# Greasy Groove, Charged Rim: Designing a Minibinder for a Winged Helix-Turn-Helix Regulator

The target is a winged helix-turn-helix transcriptional regulator from Oscillospiraceae, a member of a family best known for binding DNA. The site considered here poses a mixed chemical problem. Its floor is greasy, built from Phe25, Val29, Leu108, Leu109, Ile112 and Phe113 of the target, while charged residues crowd its edges: Asp51, Asp101, Arg104, Glu115 and Lys116. A binder has to bury enough hydrophobic surface to hold on, and still place its polar and charged groups where they meet suitable partners.

Target sequence: MDEKDQINLFLTDIFSSILTLEEEFIATVNRDHTPGISVTEAHIIEKVGLDQSQRMGDLAAGLGVTMPTMTIAIERLCRKGLVQRRRSEQDRRVVNISLTDPGRQIFLLHQIFHEKLVENLTAALSDAEIAQLQSFLGRINHFFTDLVGKGILAQQVLEDLE

The starting binder is a 90-residue minibinder that lays two helices across the groove, with a third helix touching one end.

Starting binder: SPSAADVSPEERARLHAKAIDAYNRAKDYLSIIFKTKGADEEAKREFLKAVDEVVAVLSEMKRLGIPIPNFRISPWDVENKKNDPRWVFQ

The predicted pose of the binder on its target:
């Protein structure tokens, strides 16, 4: 009955449940049940954005993965025709990523699903409860986004264990 | 702009409305898909058709140099959007 143990369980269960629902949704609406993308690849497409040109290094940092890992994932998405990659003419060491039209389709499927999920989640909540939820989730998101950006999971966690 | 003629405010508004309308139709069909637990094959086809229409309109807007609408709006994004450069149209 430890409240912190329940919070930890909810975080892990909610994350796993969202991933499961995303896979089920894509399989349900895309009659090609091998759509050629994983949930992880769909999340990369979401981070790239509908009409954005993102540096590969910024994507890697934002998703908390190494540059070699991001390079492999982007190459797979390029082969699937979902993203395009272009070296900067100003600095050839910079690689820019943007969505193709098929990639935009995947982006929109993912976004519309998440909008509907949030609508269903909040349907029984008052405006005040939604504002409280937004505030709590915003703080939680800031905490985790900061850790992802710093790569702190190993450092701060290890220091706290000592 | 690459076009010899400026895109009129009316044409800009028409394309924005067309994209938003297709997006809202996709949301309506998604509600039917959820309600029918994926059994309504027509709703699934119409959903994908509406998403394809959004993509087609966005491609035309991009060709004409018209800013694409930001469809990524949630209660959470509203709190943070004033610092998001994607909300600054040029």
């Amino acid at each position: 009955m430890d409240e912190k143990d329940q919070i930890n369980l909810f975080l892990t269960d909610i994350f796993s449940s969202i991933l499961t629902l995303e896979e089920e949704f894509i399989a349900t609406v895309n009659r090609d049940h091998t759509p050629g993308i994983s949930v992880t690849e769909a999340h990369i497409i979401e981070k790239v954005g509908l009409d954005q040109s993102q540096r590969m290094g910024d994507l890697a940092a934002g998703l908390g993965v190494t540059m070699p890992t991001m390079t492999i994932a982007i190459e797979r998405l390029c082969r699937k025709g979902l993203v395009q990659r272009r070296r900067s003419e100003q600095d050839r060491r910079v690689v820019n990523i943007s969505l193709t039209d098929p990639g935009r389709q995947i982006f929109l499927l993912h976004q519309i699903f998440h909008e509907k999920l949030v609508e269903n989640l909040t349907a029984a909540l008052s405006d005040a409860e939604i504002a409280q939820l937004q505030s709590f989730l915003g703080r939680i998101n800031h905490f985790f986004t900061d850790l992802v950006g710093k790569g702190i999971l190993a450092q701060q966690v290890l220091e706290d264990l000592e | 702009s690459p076009s010899a003629a400026d895109v009129s405010p009316e044409e800009r508004a028409r394309l924005h409305a067309k994209a938003i309308d297709a997006y809202n139709r996709a949301k309506d069909y998604l509600s039917i898909i959820f309600k029918t637990k994926g059994a309504d094959e027509e709703a699934k086809r119409e959903f994908l058709k509406a998403v394809d229409e959004v993509v087609a309109v966005l491609s035309e807007m991009k060709r004409l140099g018209i800013p694409i609408p930001n469809f990524r709006i949630s209660p959470w994004d509203v709190e943070n959007k004033k610092n998001d450069p994607r909300w600054v149209f040029q």

Both the structures and the binding outcomes described here were computed by modelling each interface and ranking it, not measured at the bench. Whether any of these designs really binds is unknown.

## 1. p.Leu30Ile

Binder residue 30 sits in helix 1, facing the groove. In the starting design, Leu30 lay against the target's Phe25, Ile112 and Lys116. The edit swapped it for isoleucine, which has the same number of carbons but branches closer to the backbone.

Here p.Leu30Ile was predicted to raise binding, and it became the current lead. Ile30 kept all three neighbors and added the target's Phe113, while the binder's Phe34 now also reached Phe25. The likely reason is that the branched shape filled this greasy spot more completely.

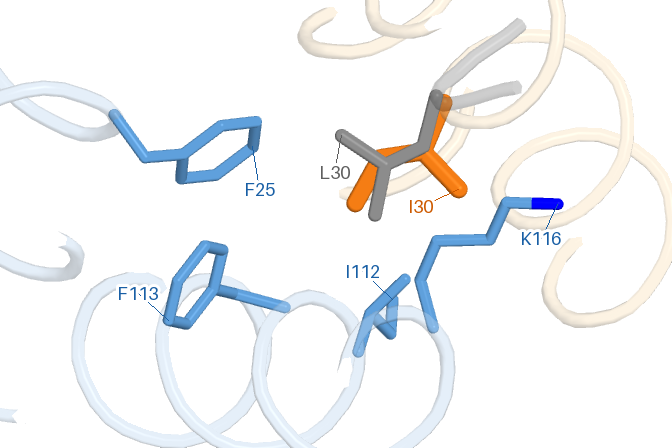
Close-up of p.Leu30Ile, with the old side chain gray, the new one orange and the target's Phe25, Ile112, Phe113 and Lys116 blue. In every panel, a dashed line is a polar contact in that particular model; a bond that most other predictions lack is treated as absent in the text.

## 2. p.Lys44Thr/p.Phe47Tyr/p.Val51Tyr/p.Pro75Asn

Three of these edits fell in helix 2 of the binder and one in helix 3. Lys44 hydrogen-bonded to the backbone of the target's Thr28 and lay close to Arg31, a like charge. Phe47 was buried among Phe25, Val29, Leu109 and Ile112, and Val51 rested on Gln105, Leu108 and Leu109. Pro75 had no steady contact with the target.

The four-edit variant, set against the running best, was predicted to be a far weaker binder of the target, so the lead stayed as it was. The model could not place the variant reliably, so its new contacts cannot be read. One plausible problem is that two tyrosines brought polar hydroxyl groups to largely greasy positions, though the edits were not tested separately here.

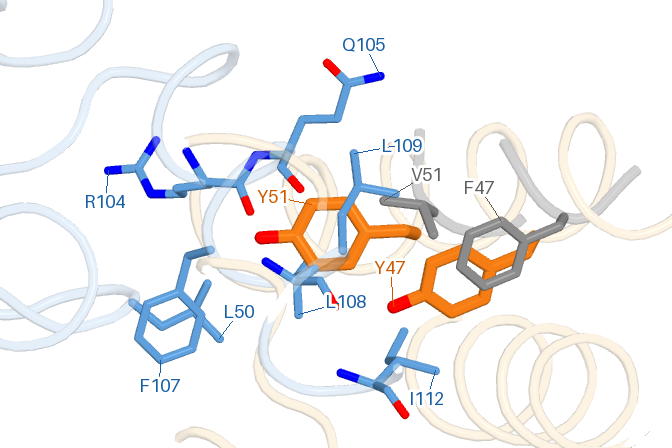
Close-up of p.Phe47Tyr and p.Val51Tyr, with the variant laid onto the earlier design's pose beside the target's Leu50, Arg104, Gln105, Phe107, Leu108, Leu109 and Ile112.

## 3. p.Val51Ile/p.Val55Leu/p.Glu79Arg/p.Lys81Ile

Val51 and Val55 are neighbors along the inner face of helix 2. Val51 met the target's Gln105, Leu108 and Leu109, while Val55 met Asp101, Arg104 and Gln105. Glu79 and Lys81, in helix 3, had no steady target contact. The edits enlarged both valines and changed the charge at the two outer positions.

Once this variant was considered, binding of the binder to the target was expected to decrease greatly relative to the running best, and the lead did not change. Ile51 kept its contacts and added Ile112. Leu55 gained Leu108 but gave up Asp101, and the whole binder shifted. Extra bulk along helix 2 may have forced that shift, but the contacts do not show which edit was responsible.

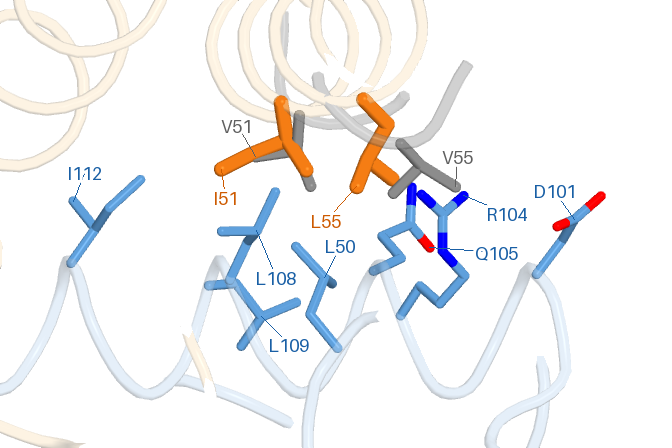
Close-up of p.Val51Ile and p.Val55Leu beside the target's Leu50, Asp101, Arg104, Gln105, Leu108, Leu109 and Ile112.

## 4. p.Ile30Val

This edit returned to position 30 in helix 1, where the lead's Ile30 touched the target's Phe25, Ile112, Phe113 and Lys116. Valine keeps the branched shape but is one carbon shorter.

Here p.Ile30Val was predicted to lower binding, and the lead kept its isoleucine. Val30 still met Phe25, Ile112 and Lys116 but no longer reached Phe113. The binder's Lys27 picked up a salt bridge with the target's Glu119, which evidently did not compensate in the prediction. The smaller side chain probably left part of the greasy surface uncovered.

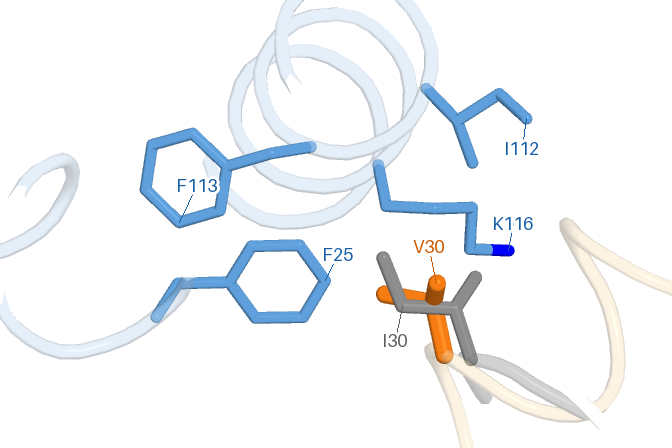
Close-up of p.Ile30Val beside the target's Phe25, Ile112, Phe113 and Lys116.

## 5. p.Lys44Asn

Lys44, near the start of helix 2, touched the target's Thr28 and Val29 and hydrogen-bonded to the backbone of Thr28. It also sat near the positively charged Arg31. Asparagine is shorter and uncharged.

The p.Lys44Asn variant, set against the running best, was predicted to be an equivalent binder of the target, and the lead was left unchanged. Asn44 made only slight contact with Thr28. Losing the hydrogen bond may have been offset by removing a positive charge from the neighborhood of Arg31.

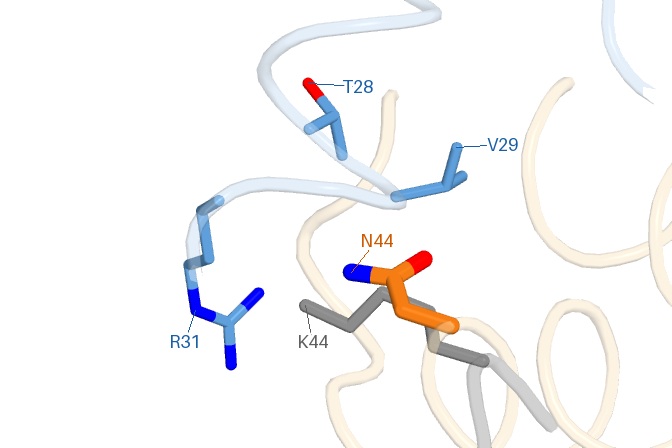
Close-up of p.Lys44Asn beside the target's Thr28, Val29 and Arg31.

## 6. p.Ala39Lys

Ala39 lies in a loop of the binder, with no steady contact with the target. The edit replaced its small side chain with a long, positively charged one.

Once the p.Ala39Lys variant was considered, binding of the binder to the target was expected to stay level with the running best, and the lead carried on without it. Lys39 found no steady target contact either. A residue this far from the partner probably has little direct influence on the interface.

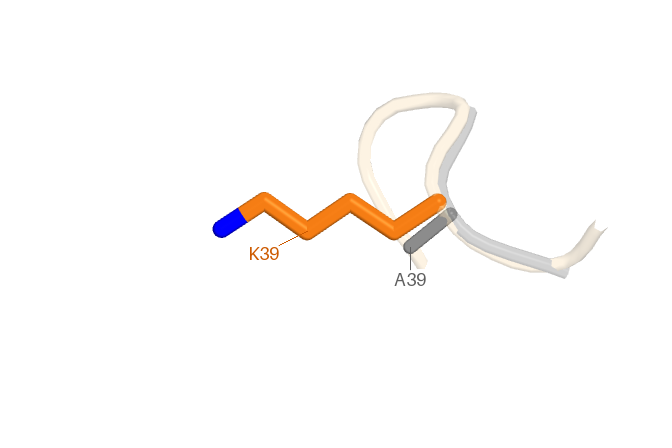
Close-up of p.Ala39Lys, where no target residue is close enough to be drawn.

## 7. p.Ala26His/p.Lys44Ser/p.Leu58Asn/p.Lys62Gln

Ala26, in helix 1, only grazed the target's Ile112. The other three positions are in helix 2. Lys44 held the Thr28 backbone and neighbored Val29 and Arg31, Leu58 covered the target's Leu50, and Lys62 formed a salt bridge with Asp51 while sitting near the like-charged Arg104.

Here the combined edits were predicted to lower binding by a large margin, so the lead stood. His26 made fuller contact with Ile112, and Gln62 hydrogen-bonded to Arg104. Against that, Ser44 lost its steady contacts, Asn58 merely skimmed Leu50 and Arg104, and the Asp51 salt bridge was gone. Replacing greasy Leu58 with a polar side chain is one likely contributor, but the combination does not isolate it.

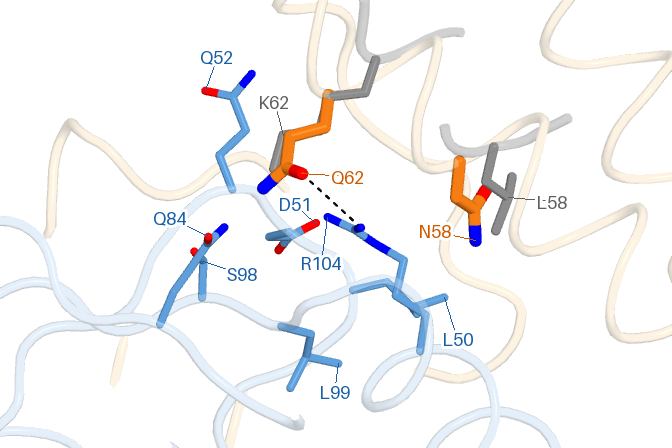
Close-up of p.Leu58Asn and p.Lys62Gln beside the target's Leu50, Asp51, Gln52, Gln84, Ser98, Leu99 and Arg104.

## 8. p.Tyr23Ile/p.Leu58Pro/p.Arg72Lys/p.Glu79Met

Tyr23, in helix 1, did two jobs: its ring lay against the target's Leu108 and Ile112, and it hydrogen-bonded to Gln111 and Glu115. Leu58 covered Leu50 from helix 2. In helix 3, Arg72 had marginal contact with the target's Glu46 and Gln111, and Glu79 had none that was steady.

The four-edit variant, set against the running best, was predicted to be a far weaker binder of the target and was not carried forward. No dependable placement emerged from the model, so the new contacts remain unknown. Proline is a poor fit inside a helix, which makes p.Leu58Pro a reasonable suspect, though not a proven one.

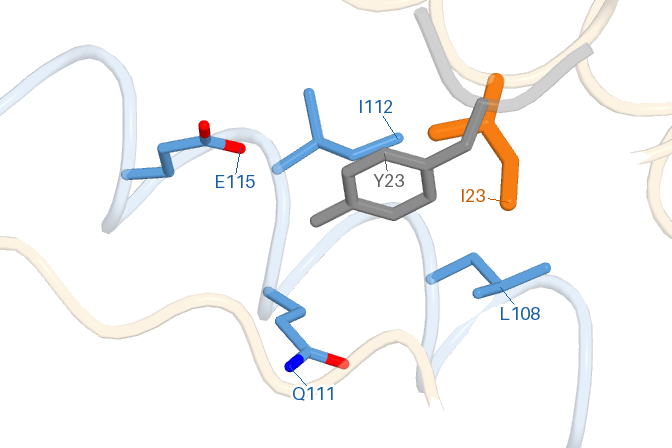
Close-up of p.Tyr23Ile beside the target's Leu108, Gln111, Ile112 and Glu115.

## 9. p.Lys44Asn/p.Lys62Glu/p.Phe71Leu/p.Pro75Val

Two edits were in helix 2 and two in helix 3. Lys44 contacted Thr28 and Val29 near Arg31. Lys62 paired with the target's Asp51 but crowded Arg104. Phe71 rested on Leu50, and Pro75 had no steady target contact.

Once this variant was considered, binding of the binder to the target was expected to increase relative to the running best, and all four edits joined the current lead. Glu62 formed a salt bridge with Arg104, although it now sat near the like-charged Asp101. Asn44 and Leu71 made only light contacts, and the binder's Arg72 gained a salt bridge with Glu115. Since p.Lys44Asn alone had been level, the better charge match at Arg104 is a plausible source of the gain, but the other edits cannot be ruled out.

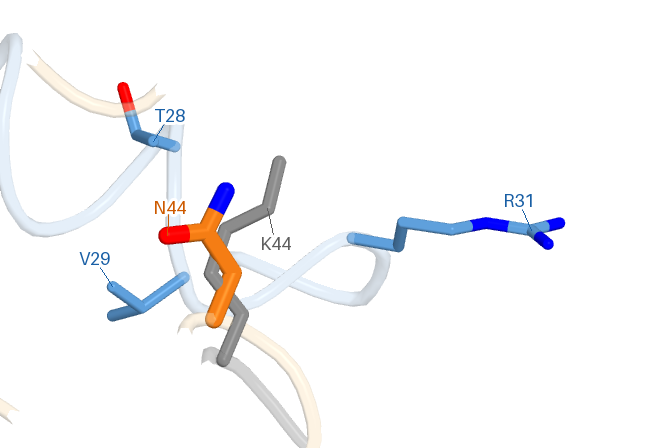
Close-up of p.Lys44Asn beside the target's Thr28, Val29 and Arg31.

## 10. p.Val55Leu

Val55, in the middle of helix 2, touched the target's Asp101, Arg104 and Gln105. This edit lengthened it to leucine with nothing else changed.

Here p.Val55Leu was predicted to lower binding by a large margin, and the lead kept valine. Leu55 reached Leu108 but lost Asp101, and the binder's Ser59 lost its hydrogen bond to that same aspartate. The likely explanation is that the larger side chain did not fit well at this closely packed position.

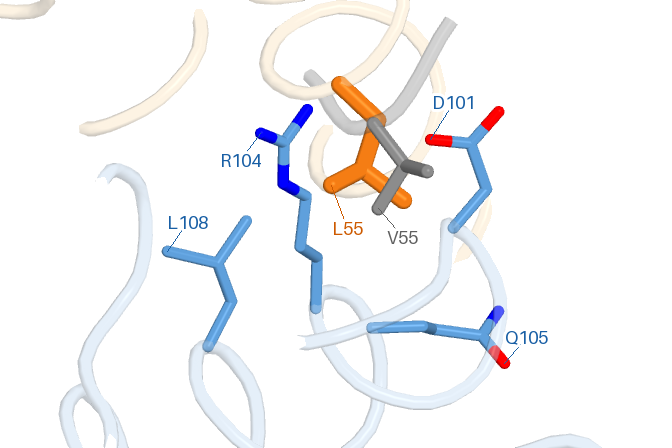
Close-up of p.Val55Leu beside the target's Asp101, Arg104, Gln105 and Leu108.

## 11. p.Tyr23Thr

Tyr23 still lay on the target's Leu108 and Ile112, with hydrogen bonds to Gln111 and Glu115. Threonine keeps a hydroxyl group but loses the aromatic ring and much of the reach.

The p.Tyr23Thr variant, set against the running best, was predicted to be a weaker binder of the target, so Tyr23 stayed in the lead. Thr23 made no steady target contact, the binder shifted, and Arg72 lost its salt bridge with Glu115. Threonine was probably too small to replace what the tyrosine had covered.

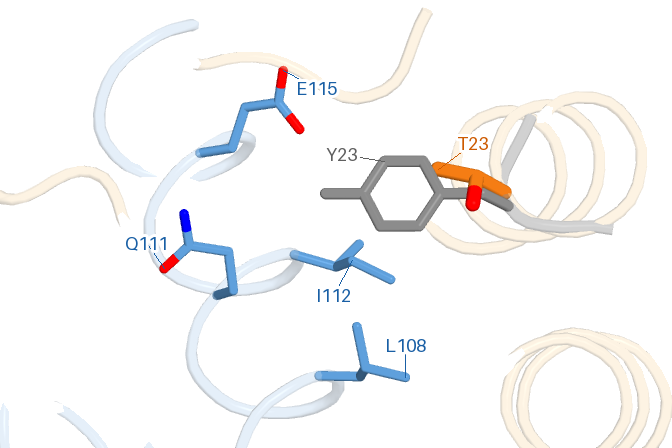
Close-up of p.Tyr23Thr beside the target's Leu108, Gln111, Ile112 and Glu115.

## 12. p.Tyr23Asn/p.Phe34Tyr/p.Leu58Arg/p.Gln90Arg

Tyr23 and Phe34 are both in helix 1. The first had the contacts just described, and the second lay against the target's Phe113 and Lys116. Leu58, in helix 2, covered Leu50, while Gln90, at the end of the chain, had no steady target contact.

Once this variant was considered, binding of the binder to the target was expected to decrease greatly relative to the running best, and the lead was unaffected. The modelled placement was again too uncertain to interpret. Putting a charged arginine where Leu58 had met a greasy leucine may have hurt, but the edits were not separated.

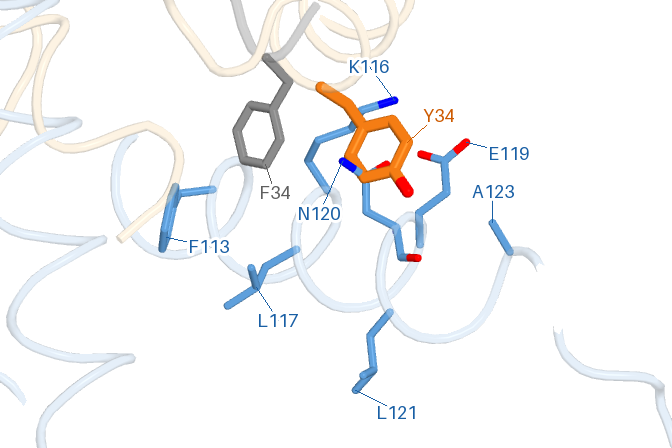
Close-up of p.Phe34Tyr, with the variant laid onto the earlier design's pose beside the target's Phe113, Lys116, Leu117, Glu119, Asn120, Leu121 and Ala123.

## 13. p.Asn44Lys/p.Arg45Lys/p.Ile68Lys/p.Leu71Phe

In helix 2, Asn44 lightly touched Thr28 and Val29, and Arg45 had no steady target contact. Ile68, in a loop, rested on the target's Asp51. Leu71, in helix 3, brushed Leu50 and Leu108. Two of these edits restored the starting residues, Lys44 and Phe71.

Here the combined edits were predicted to lower binding, and the lead remained in place. There were local gains: Lys68 formed a salt bridge with Asp51, and Phe71 covered Leu50 while its backbone hydrogen-bonded to Gln111. But the binder shifted, and Arg72 lost its salt bridge with Glu115. That lost charge pairing may have contributed, although the contacts do not settle the matter.

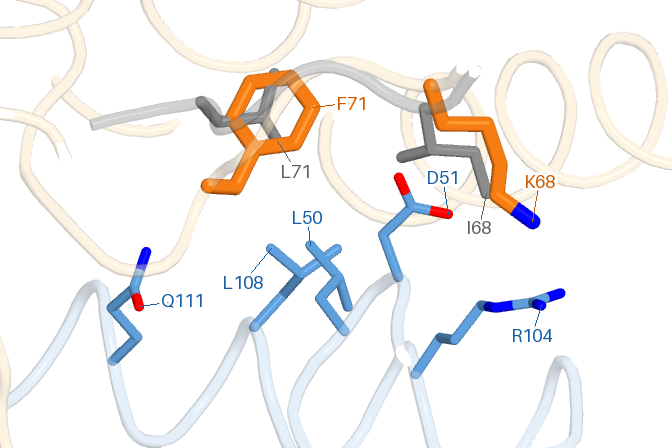
Close-up of p.Ile68Lys and p.Leu71Phe beside the target's Leu50, Asp51, Arg104, Leu108 and Gln111.

## 14. p.Phe47Met

Phe47, in helix 2, was buried against the target's Phe25, Val29, Leu109 and Ile112. Methionine is also hydrophobic, but flexible and without a ring.

The p.Phe47Met variant, set against the running best, was predicted to be a weaker binder of the target, and the lead retained phenylalanine. Met47 kept three of the four contacts but lost Val29. Farther away, Ser59 lost its hydrogen bond to Asp101 and Arg72 its salt bridge with Glu115. A flexible chain probably filled the pocket less well than the flat, rigid ring.

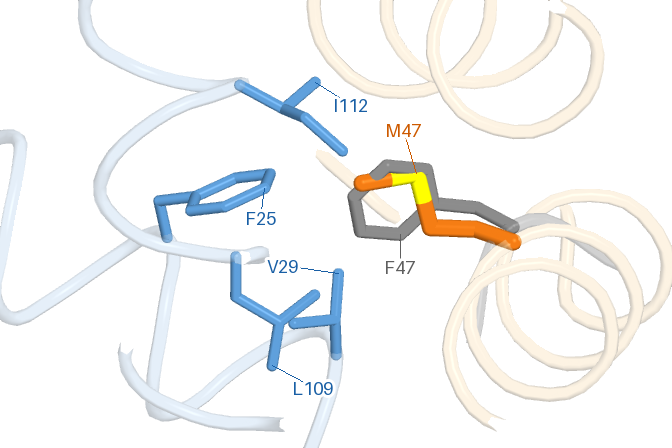
Close-up of p.Phe47Met beside the target's Phe25, Val29, Leu109 and Ile112.

## 15. p.Val55Thr

Val55 in the lead still touched Asp101, Arg104 and Gln105 of the target. Threonine is close to valine in size but exchanges a methyl group for a hydroxyl.

Once the p.Val55Thr variant was considered, binding of the binder to the target was expected to decrease relative to the running best, so valine stayed. Thr55 kept only Asp101. With size nearly unchanged, the added polarity is the likelier cause.

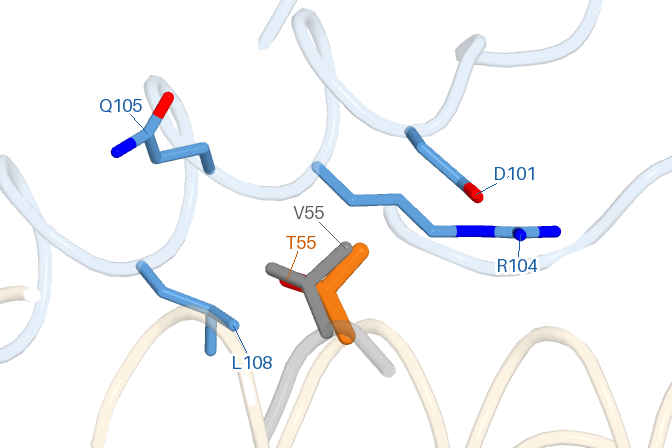
Close-up of p.Val55Thr beside the target's Asp101, Arg104, Gln105 and Leu108.

## 16. p.Lys27Arg/p.Ile30Met/p.Leu58Tyr/p.Glu62Asp

Lys27, in helix 1, came only marginally near the target's Ile112 and Glu115, while Ile30 nearby covered Phe25, Ile112, Phe113 and Lys116. In helix 2, Leu58 sat on Leu50, and Glu62 paired with Arg104 close to Asp101.

Here the four edits together were predicted to keep binding steady, and the lead was not replaced. Arg27 formed salt bridges with Glu115 and Glu119, Met30 preserved all of isoleucine's contacts, Tyr58 covered both Leu50 and Leu108, and Asp62 kept its bridge to Arg104. Each replacement broadly preserved the character of the original, which may be why the overall prediction held level.

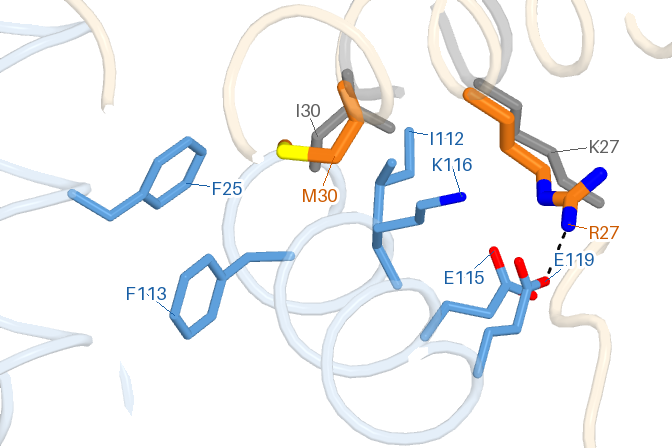
Close-up of p.Lys27Arg and p.Ile30Met beside the target's Phe25, Ile112, Phe113, Glu115, Lys116 and Glu119.

## The best design

The overall best was the variant from the ninth trial, which carries p.Leu30Ile/p.Lys44Asn/p.Lys62Glu/p.Phe71Leu/p.Pro75Val relative to the start. It was predicted to bind far better than the starting design, and its modelled interface was confident.

Best binder: SPSAADVSPEERARLHAKAIDAYNRAKDYISIIFKTKGADEEANREFLKAVDEVVAVLSEMERLGIPIPNLRISVWDVENKKNDPRWVFQ

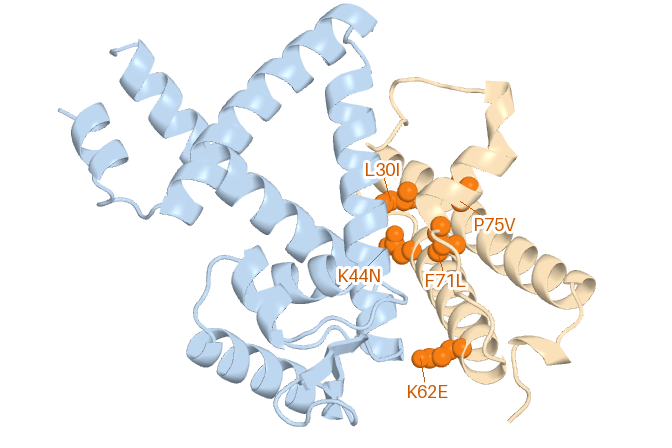
The whole final complex, with the target pale blue, the binder pale orange and the side chains that differ from the start shown as orange spheres.

## What this target wants from a binder

The predictions favor a greasy core with carefully matched charges around it. In helix 1, position 30 wants a branched hydrophobic side chain large enough to reach the target's Phe113: isoleucine ranked above both leucine and valine, and methionine was tolerated within a level combination. Position 23 favors tyrosine, whose ring and hydrogen bonds threonine could not replace. Its other substitutions were tested only in combinations.

In helix 2, position 47 favors phenylalanine over methionine, with tyrosine doubtful because it was tried only alongside other edits. Position 55 is strict: valine ranked above the longer leucine and the more polar threonine. Position 51 is best left as valine for now, since its replacements appeared only in groups that fell far behind. Leu58 suits the target's Leu50. Asparagine, proline and arginine there all appeared in much weaker combinations, whereas tyrosine appeared in a level one.

At the rim, an acidic residue at position 62 can pair with the target's Arg104, and Arg72 can pair with Glu115, though neither effect was isolated. Position 44 tolerates either lysine or asparagine, and position 39 appears free to vary. What the predictions advise against is polarity or extra bulk at Val55, lost reach at Ile30 and Tyr23, and a flexible chain in place of the ring at Phe47.